# Side chains at a nanobody interface with fowl aviadenovirus A ORF26

The target is ORF26 from Fowl aviadenovirus A, possibly just one domain of it: MLPPIGCDRLPEFDVVCPRDWIGFQSKCYYFSESESNWSEAEKFCRQQEAELAVPRSEEEKEFLLRQCGTGTNWLGVTRKSKDGADWVDASYDDYVPWYEIRGGGDCVYLNGDRVTSAYCDTQKLFVCSCQDSYSYWLENK

The starting binder is a nanobody of 113 residues: DVQLVESGGGLVQPGGSLRLSCAASESITDRMSLAWYRQGPGEQRELVAVIQGGGSKNYADSVKGRFTISRDNAKNMVYLLMSNLRPEDTAVYYCNRGNREPWGQGTQVTVSS

The site lies in target loops, comprising R56, S57, K80, D86 and the stretch from S91 to W98. Acidic D86, D93 and D94 offer partners for positive charges, while V96 and W98 offer nonpolar surface. Numbering runs sequentially along each chain, without an antibody scheme.

All structures and binding effects here are computed from models, not measured. Every swap is in the binder, and each variant is compared with the parent sequence, meaning the best design so far.

## R31V+S56Y+N58D+G98A

Binder R31, in CDR1, forms a salt bridge with target D93 and hydrogen-bonds to the backbone of target S91 and D94. Binder N58 hydrogen-bonds to the target's R56 backbone and rests against its W98. Binder S56 and G98 only graze the target. Is this variant's predicted binding stronger or weaker?

Result: Much weaker. The model cannot place it reliably. Losing the R31 salt bridge is a plausible cause, though the four swaps cannot be separated.

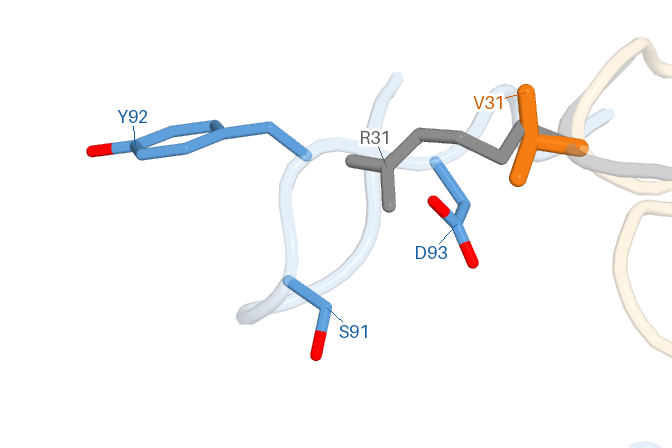
R31V overlaid on the parent pose near target S91, Y92 and D93, with the old side chain gray, the new one orange and target residues blue. Each close-up shows one of several predicted models, with close polar atoms joined by dashes; some don't hold up in repeat predictions, and the text doesn't count them.

## S33Y

Binder S33 makes backbone hydrogen bonds with target D94 and nestles against target D94 and V96. What would you anticipate from tyrosine here?

Result: A steep decline in predicted binding, with no dependable pose. Serine probably fits a tight space where a large ring would push the backbones apart.

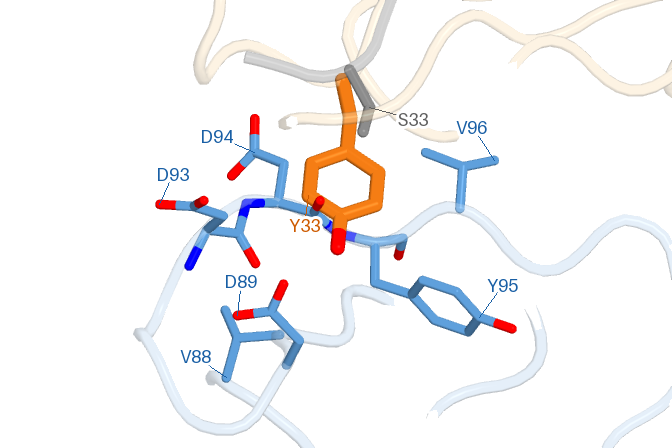
S33Y overlaid on the parent pose near target D93, D94, Y95 and V96.

## R31Y+G98R

Binder R31 pairs with target D93, while binder G98, in CDR3, brushes target V96. Would these swaps make a stronger or a weaker candidate?

Result: Far weaker, the prediction suggests, and no convincing complex emerges. An arginine elsewhere apparently cannot stand in for R31, although crowding at binder position 98 could also be responsible.

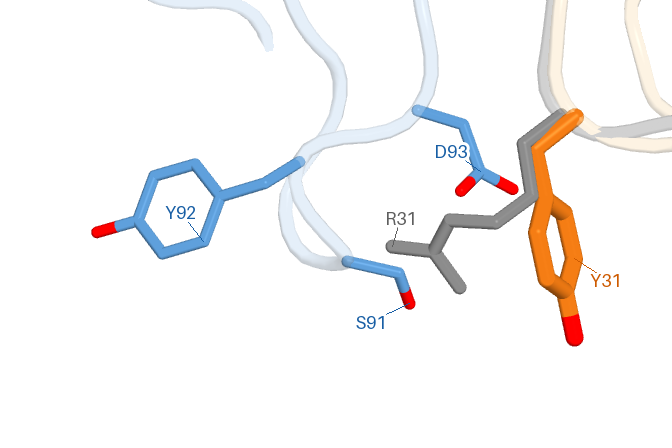
R31Y overlaid on the parent pose beside target S91, Y92 and D93.

## G53H+R97N

Binder G53, in CDR2, lightly touches target R56 and D94. Binder R97 forms a salt bridge with target D94 but lies near the like charge of target K80. Does this pair raise, lower or preserve binding?

Result: It lowers predicted binding sharply and leaves the pose uncertain. The lost salt bridge may outweigh any relief from repulsion, or histidine may be too bulky.

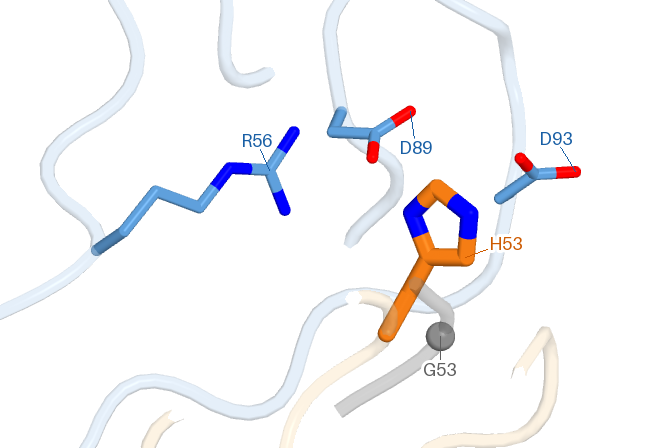
G53H with target R56, D89 and D93.

## N58Y

Binder N58 hydrogen-bonds to the backbone of target R56 and leans on target W98. Before we order this variant, does tyrosine hurt binding?

Result: No, it is predicted to help. Y58 gives up the hydrogen bond but stays against target W98, where a broad aromatic ring may compensate. This variant becomes the parent sequence.

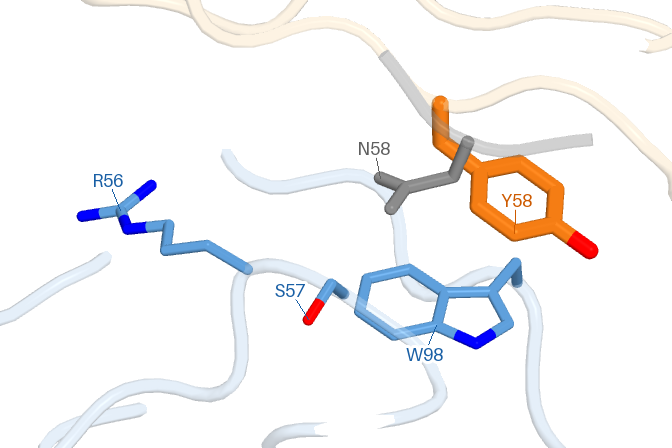
N58Y beside target R56, S57 and W98.

## G53R+Y58H

In the current parent, binder G53 shares a backbone hydrogen bond with target D94, and binder Y58 lies against target W98. Which word fits this variant's predicted binding, stronger or weaker?

Result: Weaker, by a wide margin. Binder R53 gains salt bridges to target D89 and D93 but presses against the positive target R56. Binder H58 contacts target S57 and W98 and hydrogen-bonds to the target's R56 backbone.

Meanwhile, binder R31 and S33 lose backbone hydrogen bonds to target D94, and R31 loses its bond to target S91. The new contacts seem to come at the expense of CDR1's fit.

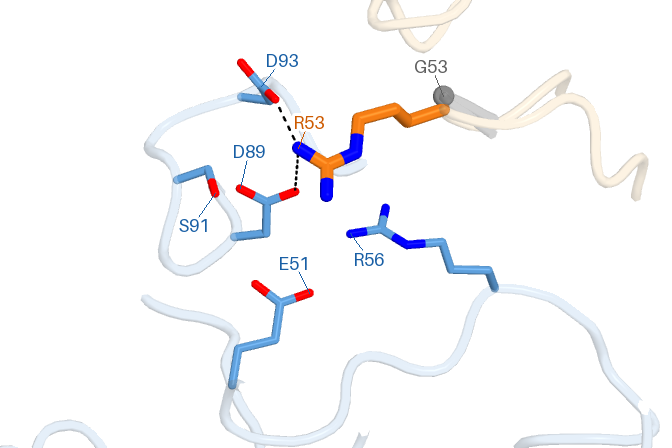
G53R near target R56, D89 and D93, with the parent overlaid on the variant's pose.

## G53A+S56Y

Binder G53 meets target D94 backbone to backbone, and binder S56 scarcely reaches target R56. If you tried both swaps, what would you expect?

Result: An improvement in predicted binding. Binder A53 settles against target D93, and binder Y56 against target R56. A methyl group may fill a small gap, while an aromatic face suits arginine's flat, charged tip. Both swaps join the parent sequence.

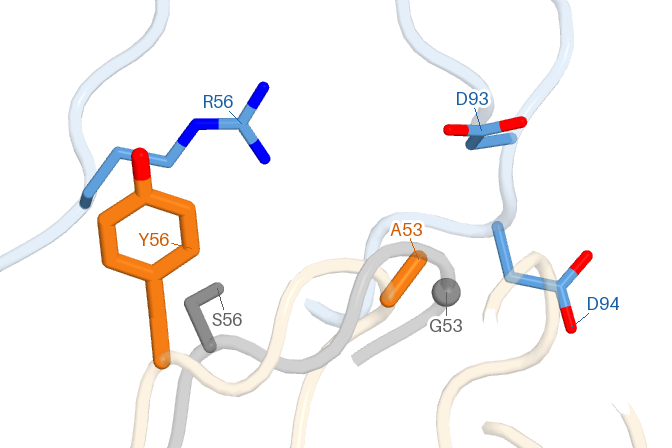
G53A+S56Y with target R56, D93 and D94.

## Q52M

Binder Q52 lies against target V96 and hydrogen-bonds to its backbone. Does methionine make a stronger or a weaker candidate?

Result: A much weaker one, according to the model. M52 touches target W98 instead. Methionine is similar in size but lacks glutamine's amide, so the lost hydrogen bond is the likely cost.

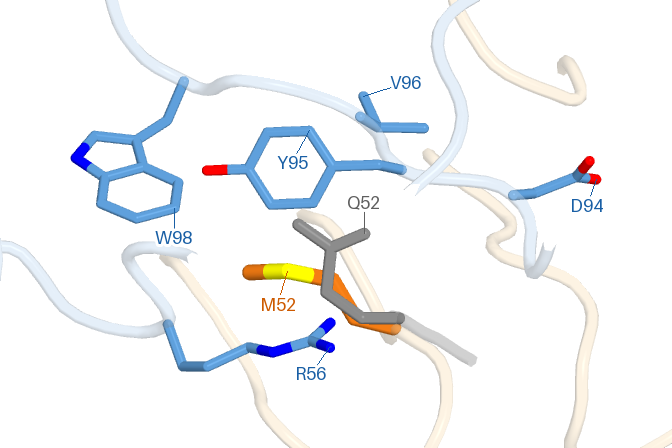
Q52M near target Y95, V96 and W98.

## A53D

Binder A53 sits against target D93. Will aspartate raise, lower or preserve binding?

Result: It greatly lowers predicted binding, and no trustworthy pose remains. A carboxylate so close to target D93 and D94 would probably be repelled.

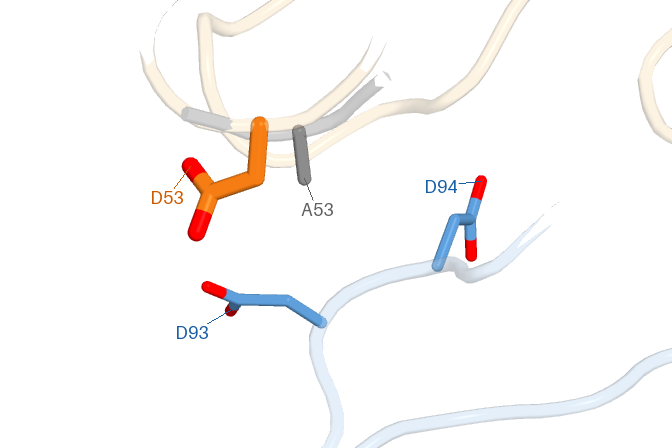
A53D overlaid on the parent pose beside target D93 and D94.

## K57I+Y58N+N99M+E101G

Binder Y58 rests on target W98, and binder N99 skims target A85. Binder K57 and E101 have no lasting contact with the target. Before this goes on the order sheet, do the swaps hurt binding?

Result: No, the prediction improves. Binder N58 regains its hydrogen bond to the target's R56 backbone and still touches target W98. Binder M99 grazes target D86, I57 and G101 make no persistent contact, and R31 loses its bond to target S91.

The contacts do not readily explain the gain. Since N58Y helped earlier, we cannot assume its reversal deserves the credit. All four swaps carry forward.

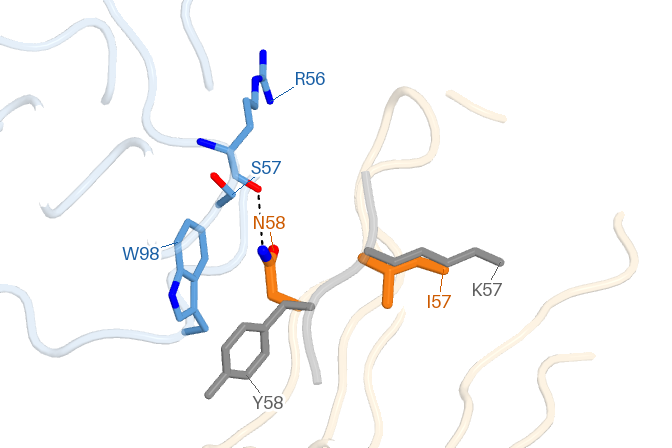
Y58N+K57I with target R56, S57 and W98.

## N58M+G98K

Binder N58 engages target R56 and W98, while binder G98 hardly touches target V96. Is predicted binding stronger or weaker after these swaps?

Result: Far weaker. Binder M58 keeps only the target W98 contact, binder K98 forms a salt bridge with target D86, and binder M99 reaches target P97. Tyrosine also dropped the hydrogen bond at position 58 yet helped, so that loss is an incomplete explanation. CDR3 may need glycine's flexibility at position 98.

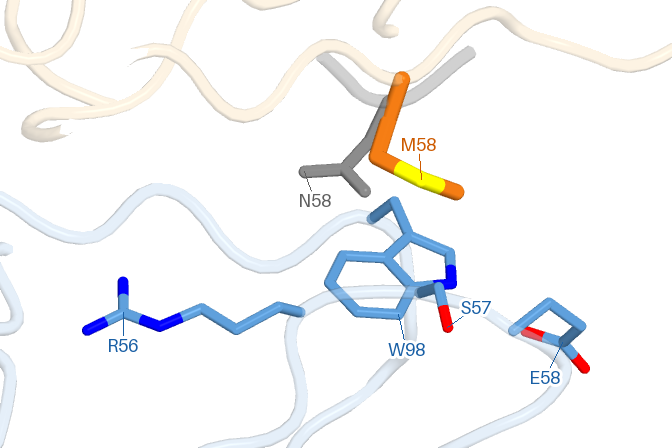
N58M near target R56, S57 and W98.

## R31K+Q52N+A53G+Y56S

Binder R31 holds target D93 and D94, and binder Q52 bonds to the target's V96 backbone. Binder A53 and Y56 touch target D93 and R56, respectively. What do you anticipate from four smaller side chains?

Result: A large predicted decline. Binder K31 keeps the salt bridge, N52 keeps the hydrogen bond, and S56 still touches target R56. However, binder K31 and S33 each lose a backbone bond to target D94, and G53 makes only glancing contact. Similar chemistry with less reach may loosen the fit, though no single swap can be blamed.

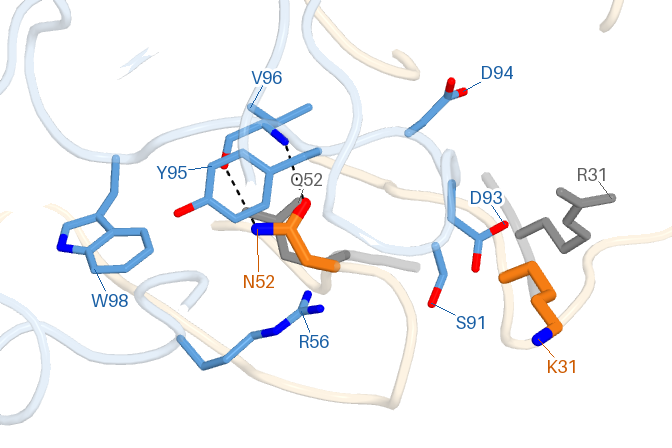
Q52N+R31K with target D93, D94, Y95 and V96.

## A53G

Binder A53 places its methyl group against target D93. Is the candidate stronger or weaker with this swap alone?

Result: Weaker, as modelled. G53 merely brushes target Y92. Binder R31 shifts its backbone bond from target D94 to D93 and picks up target S91 and Y92. Alanine thus appears to contribute on its own, perhaps by filling space and steadying the loop.

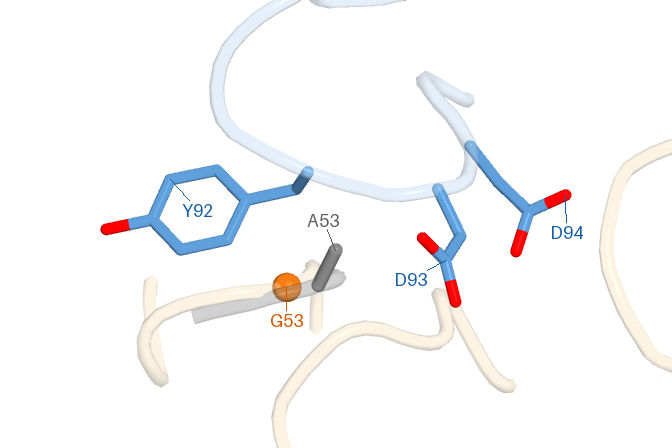
A53G beside target Y92, D93 and D94.

## V50Y+R100K

Binder V50 contacts target V96, and binder R100 lies against target D86. Do these swaps raise, lower or preserve binding?

Result: They lower predicted binding severely, with no well-defined pose. Tyrosine may overfill the space by target V96, or lysine may poorly replace arginine's broad tip.

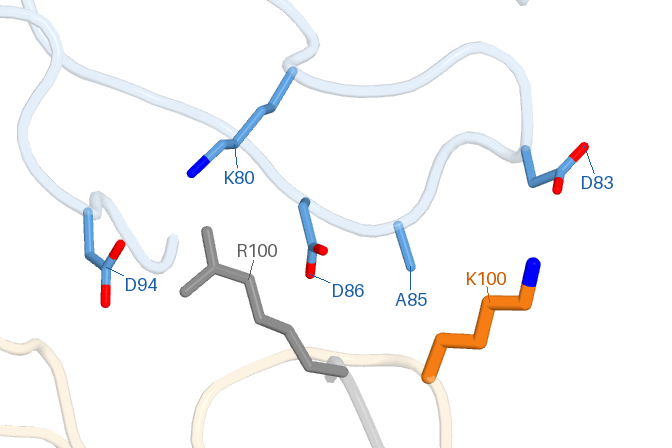
R100K overlaid on the parent pose near target K80, D86 and D94.

## Y56V

Binder Y56 lies against target R56. Before we order valine here, does it hurt binding?

Result: Yes, predicted binding suffers badly. V56 still touches target R56, but a short, branched side chain presumably cannot reproduce an aromatic ring's interaction with the positive charge.

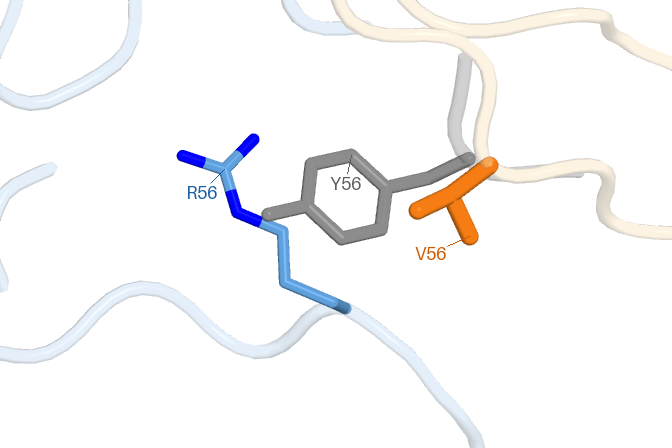
Y56V beside target R56.

## What the target wants from a binder

The best design carries G53A+S56Y+K57I+N99M+E101G: DVQLVESGGGLVQPGGSLRLSCAASESITDRMSLAWYRQGPGEQRELVAVIQAGGYINYADSVKGRFTISRDNAKNMVYLLMSNLRPEDTAVYYCNRGMRGPWGQGTQVTVSS

Its modelled interface is confident, and its predicted binding is far better than the starting nanobody's.

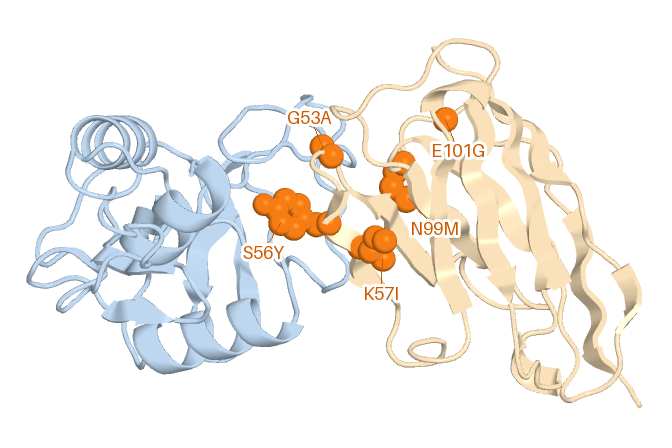
The whole final complex, with the target pale blue, the binder pale orange and side chains that differ from the start as orange spheres.

The predictions favor a close fit along the target's D93 to W98 stretch. Binder R31 and R97 supply positive partners for target D93 and D94, and binder R100 meets target D86, although these arginines were only changed alongside other residues. Binder L47 and V50 cover target V96, with L47 also reaching target W98.

Single swaps give the clearest guidance. They favor small serine at binder position 33, a hydrogen-bonding glutamine at 52, alanine at 53, and aromatic tyrosine at 56 against target R56. Position 58 accommodates asparagine or tyrosine beside target W98. Binder I57, M99 and G101 arrived together, so their individual worth is unresolved.

The models argue against bulk at binder position 33, an acid at 53, and loss of the amide at 52 or the ring at 56. More tentatively, they discourage large residues at 53, replacing G98, and adding salt bridges at the cost of backbone hydrogen bonds to target D94.